Side-chain swaps in a minibinder against a Hymenobacter DUF3127 domain-containing protein

The target is a DUF3127 domain-containing protein from Hymenobacter.

Target sequence: MPRRLPGYKVTATVYWAEPGQTDSDPLITADNSRIKRNHSSKDRWIALSRDMLKQNGGKFKYGDLVHVSGISPKLDGVYVLHDTMNRRLRRTIDLLVHKDEKLYGKWDNVRISRVAKPELQWQAS

Starting binder sequence: MYKELEKFLDKLFDLLFKGDLEEATKVVKEMAEIIEKAGMNDDFAKFFLEKWDDNMEDVKKGKGSLRDLQQLYFFSKGDLEKAMRKASQ

All structures and binding outcomes described here are computer predictions, not measurements.

The first mutant, Asp68→Leu + Asp79→Leu, is predicted to bind more weakly than the starting binder, which remains the working design. Both positions lie in binder helix 4, where Asp68 rests against target Asn86 with a backbone hydrogen bond and Asp79 forms a salt bridge with target Lys106. The mutant cannot be placed reliably on the target. Leucine cannot pair with a lysine's charge, which may contribute, but either swap could be responsible.

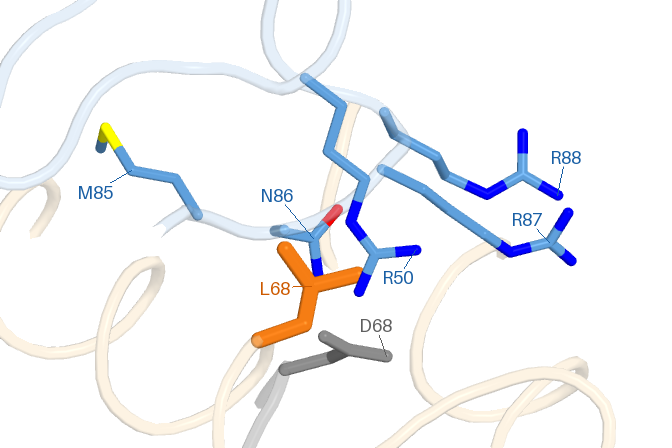
Binder Asp68→Leu overlaid on the earlier pose near target Asn86 and Arg87, with the old side chain gray, the new one orange and target residues blue. Only one of the repeated predictions is pictured each time, with dashes for its possible hydrogen bonds; the description keeps to bonds found in a majority of the models.

Predicted affinity is also lower for Arg67→Tyr + Asp68→Leu. In the working design, Arg67 of helix 4 pairs with target Asp83, a charge interaction that tyrosine cannot supply. The new contacts are uncertain. Leu68 is common to this mutant and the previous one, which makes it a suspect, although each also removes a salt bridge.

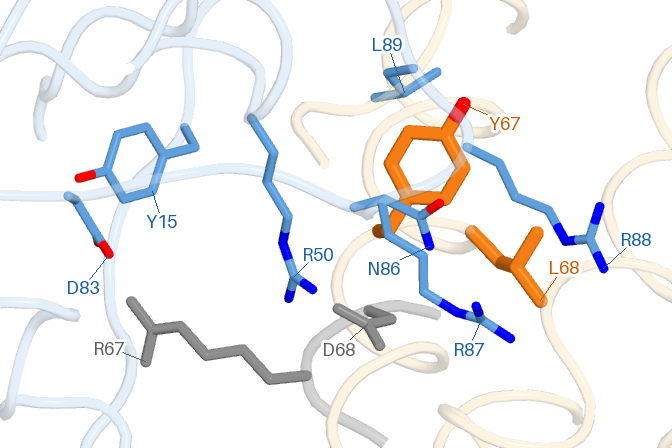
Binder Arg67→Tyr + Asp68→Leu overlaid on the earlier pose, with target Tyr15, Asp83 and Asn86.

Asp54→Glu, in binder helix 3, leaves predicted affinity about the same and is not kept. Like aspartate, glutamate lies against target Arg88 and forms a salt bridge with it, so the site appears to accept either length of acid. Elsewhere, binder Lys82 loses its pairing with target Asp108.

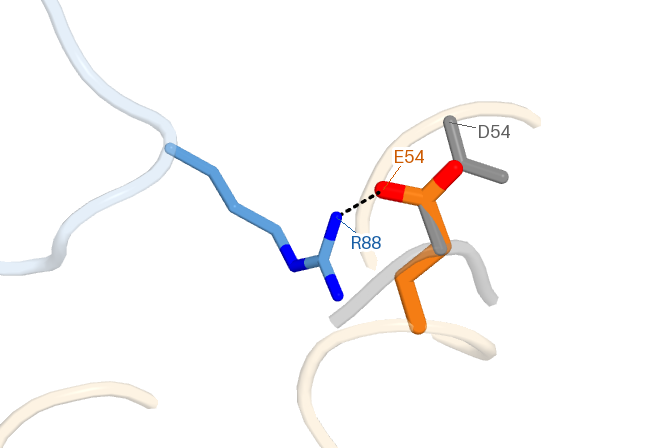
Binder Asp54→Glu beside target Arg88.

With Asp58→Leu + Phe75→Tyr, the binder is predicted to bind more weakly. Asp58 in helix 3 ordinarily bridges target Arg87 and Arg88, while Phe75 in helix 4 sits against target Thr13, Leu89 and Thr92. No dependable binding arrangement emerges for the mutant. Either the lost charge or the added ring hydroxyl, which is costly to bury without a partner, could be at fault.

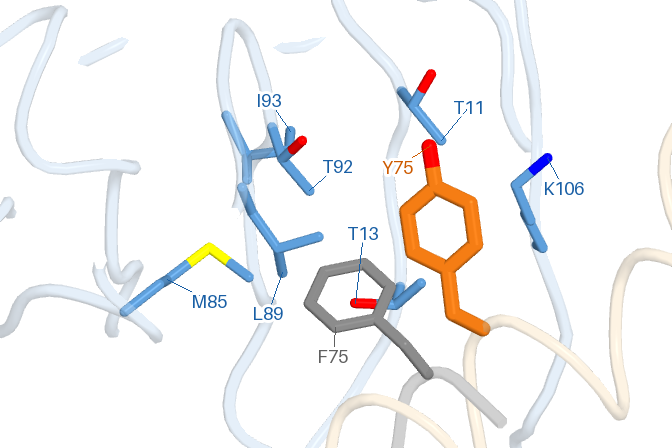
Binder Phe75→Tyr among target Thr13, Leu89 and Thr92.

Phe17→Gln, in binder helix 1, makes no appreciable difference to predicted affinity. The ring's contact with target Glu18 becomes a hydrogen bond from the glutamine amide to the same residue. One interaction may simply compensate for the other, and the working design keeps Phe17.

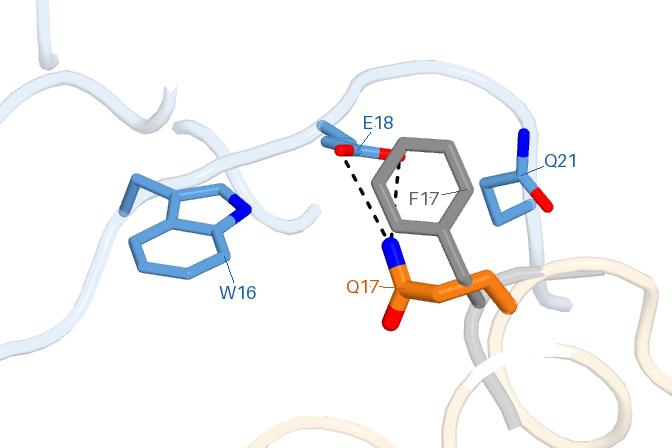
Binder Phe17→Gln near target Trp16, Glu18 and Gln21, with the old binder overlaid on the new pose.

The mutant Phe17→Met + Asn55→Asp is predicted to bind about as tightly as the working design. Methionine takes over the contact with target Glu18. In helix 3, Asp55 retains asparagine's hydrogen bond to target Asn86 and its contact with target Arg88, and adds a salt bridge to that arginine. Binder Asp54 lets go of the same arginine, suggesting that the new acid merely replaces its neighbour. Neither swap is kept.

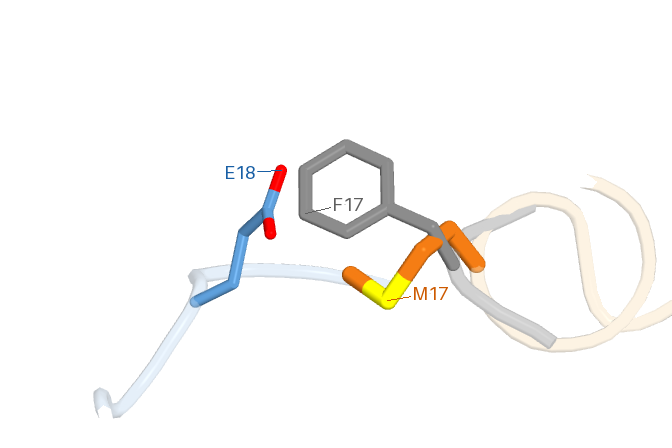
Binder Phe17→Met beside target Glu18, with the old binder overlaid on the new pose.

Predicted affinity again holds steady with Phe8→Lys + Asn55→Asp, and the working design stands. Position 8, in helix 1, makes no lasting contact with the target as either residue. Asp55 once more gains a salt bridge to target Arg88 as binder Asp54 loses its own, consistent with the acids competing for a partner. Binder Gln71 also comes into contact with target Asn86.

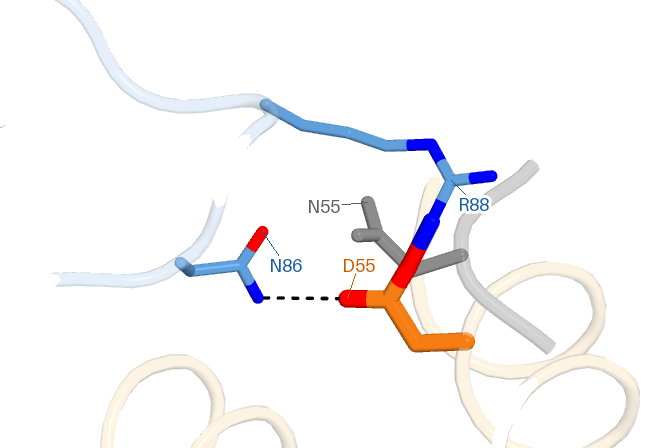
Binder Asn55→Asp with target Asn86 and Arg88.

Phe74→Lys lowers predicted affinity. This helix 4 phenylalanine lies against target Trp16, and with lysine in its place the binder's position becomes uncertain. A flexible, charged side chain is probably a poor substitute for an aromatic ring against the broad face of tryptophan.

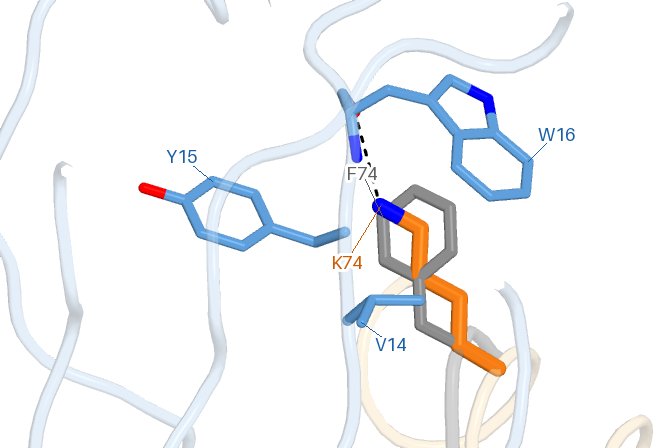
Binder Phe74→Lys near target Val14, Tyr15 and Trp16.

Weaker binding is predicted for Asn55→Lys + Asp68→Thr. Both original residues hydrogen-bond to target Asn86, and Asn55 also touches target Arg88. The mutant's contacts cannot be assigned with confidence. Together the swaps add a positive charge and remove a negative one beside an arginine-rich target loop, so repulsion is plausible, but their effects cannot be separated.

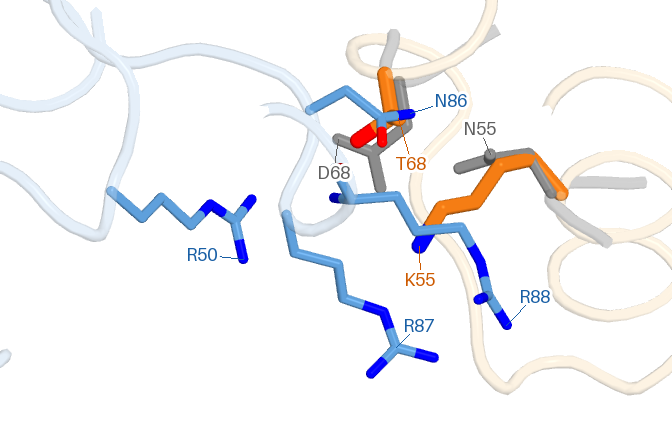
Binder Asn55→Lys + Asp68→Thr overlaid on the earlier pose, with target Asn86, Arg87 and Arg88.

For Phe75→Thr, predicted affinity is lower. The phenylalanine ring spans target Thr13, Leu89 and Thr92, whereas the threonine mutant has no well-defined fit. A small, partly polar side chain probably cannot cover the nonpolar surface offered by the leucine and the threonine methyl groups.

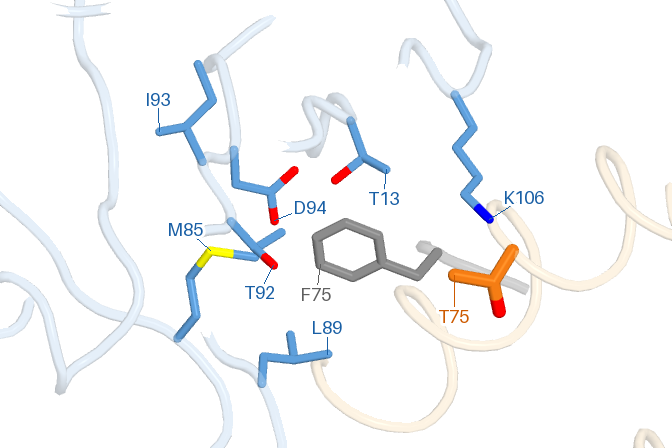
Binder Phe75→Thr among target Thr13, Leu89 and Thr92.

Asp58→Leu on its own is predicted to bind more weakly. Leucine lacks the carboxylate that pairs with target Arg87 and Arg88, and the modelled complex becomes unreliable. This swap is thus unfavorable even without the Tyr75 that accompanied it earlier, most likely because the arginines need an acidic partner here.

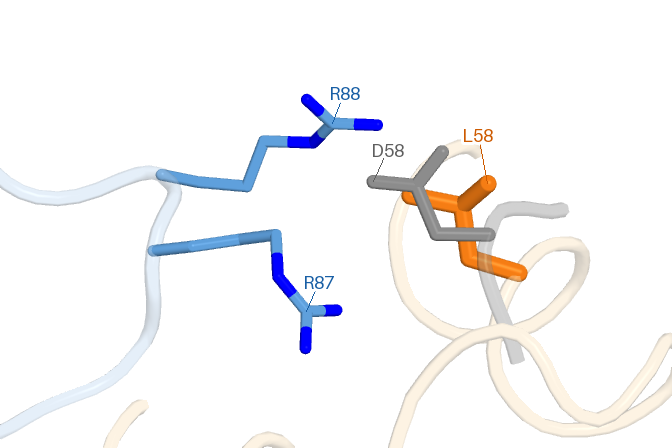
Binder Asp58→Leu facing target Arg87 and Arg88.

Lys51→Phe, in helix 3, has essentially no effect on predicted affinity and is not carried forward. Lysine donates a hydrogen bond to the backbone of target Arg88, while phenylalanine leans against that residue. The hydrogen bond appears dispensable when packing takes its place.

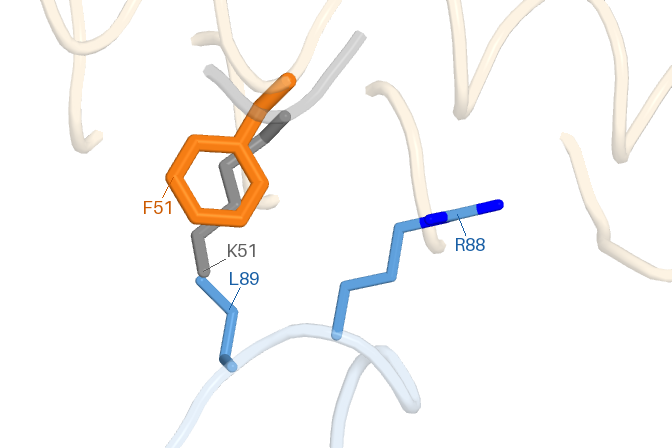
Binder Lys51→Phe near target Arg88 and Leu89.

The mutant Asn55→Ser is predicted to bind far more tightly and becomes the working design. Serine keeps the hydrogen bond to target Asn86 but no longer touches target Arg88. Elsewhere, binder Phe17 gains contact with target Trp16, binder Asp54 loses its salt bridge to target Arg88, and binder Lys63 comes near the like charge of target Arg87. These mixed changes do not explain so large a gain, although a smaller polar side chain may let helix 3 settle more easily against the loop.

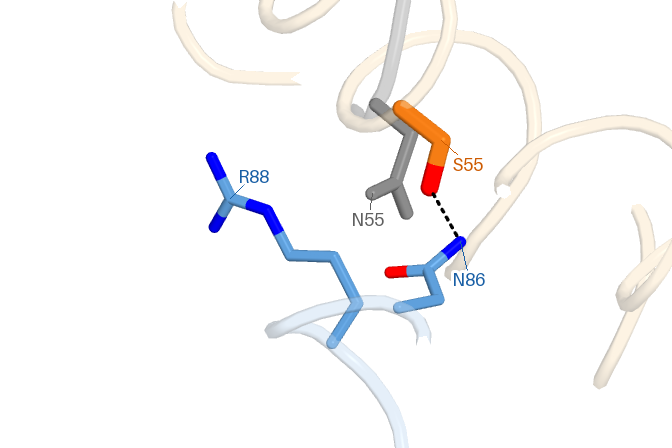
Binder Asn55→Ser with target Asn86 and Arg88.

Adding Gln70→Arg raises predicted affinity, and the swap joins Ser55 in the working design. Glutamine at this helix 4 position has no persistent target contact, whereas arginine lies along target Trp16 and forms a salt bridge with target Glu18. Its long chain and flat, charged tip suit an aromatic residue beside an acid, which probably accounts for the gain. Binder Asp54 also recovers its salt bridge to target Arg88, binder Gln71 touches and hydrogen-bonds to target Thr13, and binder Lys63 is no longer close to target Arg87. Target Asn86 loses its hydrogen bond with Ser55 and its backbone hydrogen bond with binder Asp68.

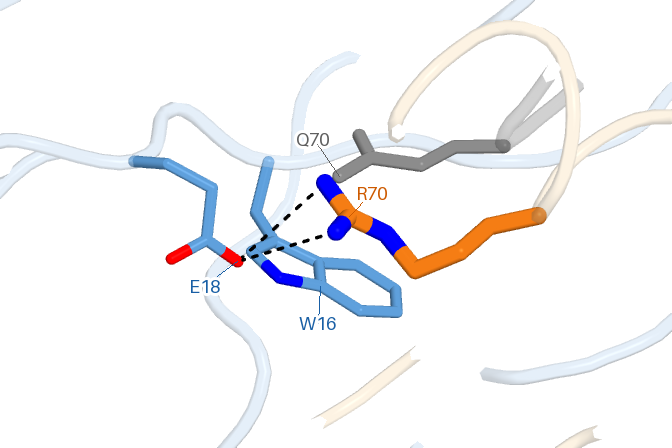
Binder Gln70→Arg with target Trp16 and Glu18.

Predicted affinity is far lower for Asp58→Trp + Phe75→Gln. In the working design, Asp58 pairs with target Arg87 and Arg88, and Phe75 contacts target Thr11, Thr13, Leu89, Thr92 and Lys106. The mutant has no trustworthy placement. Removing both the acid and the ring probably combines the penalties seen for single swaps at these positions, though the share of each is unknown.

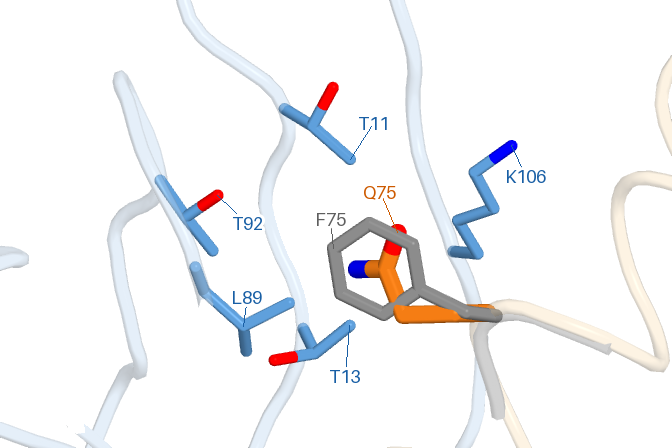
Binder Phe75→Gln overlaid on the earlier pose, with target Thr11, Thr13, Leu89, Thr92 and Lys106.

Asp68→His + Gln71→Val is likewise predicted to bind much more weakly. Before the swaps, Asp68 touches and hydrogen-bonds to target Asn86, while Gln71, also in helix 4, hydrogen-bonds to target Thr13 and rests against it and target Leu89. How the mutant would sit is unclear. Valine's side chain cannot hydrogen-bond, and histidine puts a bulkier ring in place of an acid, so either could disturb the fit.

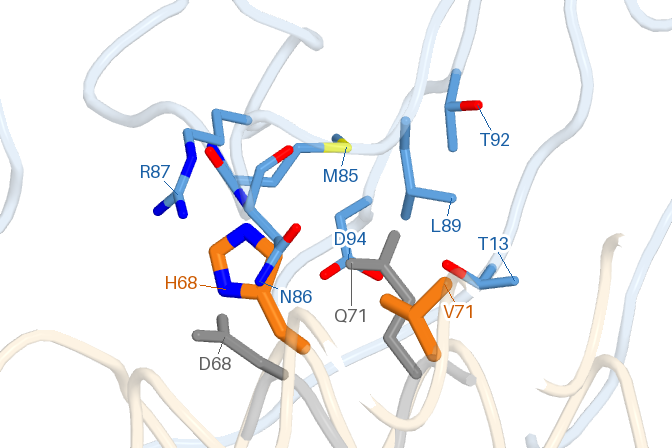
Binder Asp68→His + Gln71→Val overlaid on the earlier pose, with target Thr13, Asn86 and Leu89.

With Phe17→Met + Lys77→Arg, predicted affinity is higher, and both swaps are kept. Phe17 by now touches target Lys99, whereas methionine lies against target Trp16. Position 77, in helix 4, has no stable target contact before or after. A flexible, sulfur-containing chain suits a tryptophan ring, but neither swap is tested alone, and Met17 earlier appeared in a mutant with no predicted gain, so the credit remains unassigned.

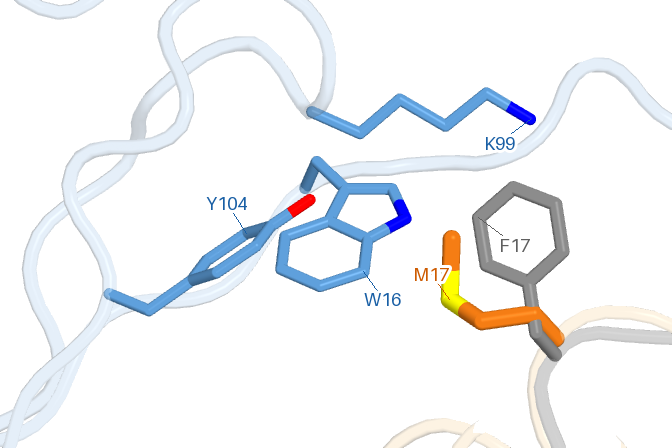
Binder Phe17→Met near target Trp16, Lys99 and Tyr104.

The best design overall carries Phe17→Met + Asn55→Ser + Gln70→Arg + Lys77→Arg. It is predicted to bind far more tightly than the starting binder, and its interface is modelled with confidence.

Final binder sequence: MYKELEKFLDKLFDLLMKGDLEEATKVVKEMAEIIEKAGMNDDFAKFFLEKWDDSMEDVKKGKGSLRDLRQLYFFSRGDLEKAMRKASQ

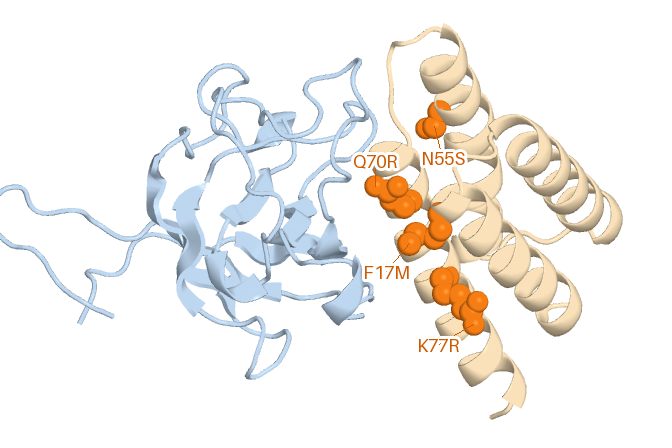
The whole final complex, with the target pale blue, the binder pale orange and the side chains that differ from the start as orange spheres.

The predictions favor a binder whose helix 4 presents aromatic rings: Phe74 against target Trp16 and its neighbours, and Phe75 over target Thr13, Leu89 and Thr92. From helix 3, they favor an acid at position 58 facing target Arg87 and Arg88, supported by aspartate or glutamate at 54, and a small, polar serine at 55. Arginine is preferred to glutamine at binder position 70, where it reaches target Trp16 and Glu18, and Met17 with Arg77 is favored as a pair. Binder position 51 accepts lysine or phenylalanine.

Around these positions, the best design pairs binder Arg67 with target Asp83 and Asp94, binder Asp68 with target Asn86, binder Gln71 with target Thr13, and binder Asp79 with target Lys106. The predictions support keeping these residues, though only on the evidence of combined swaps. They argue most directly against replacing the rings at 74 and 75 with charged or small polar side chains, and against trading the acid at 58 for a hydrophobic residue.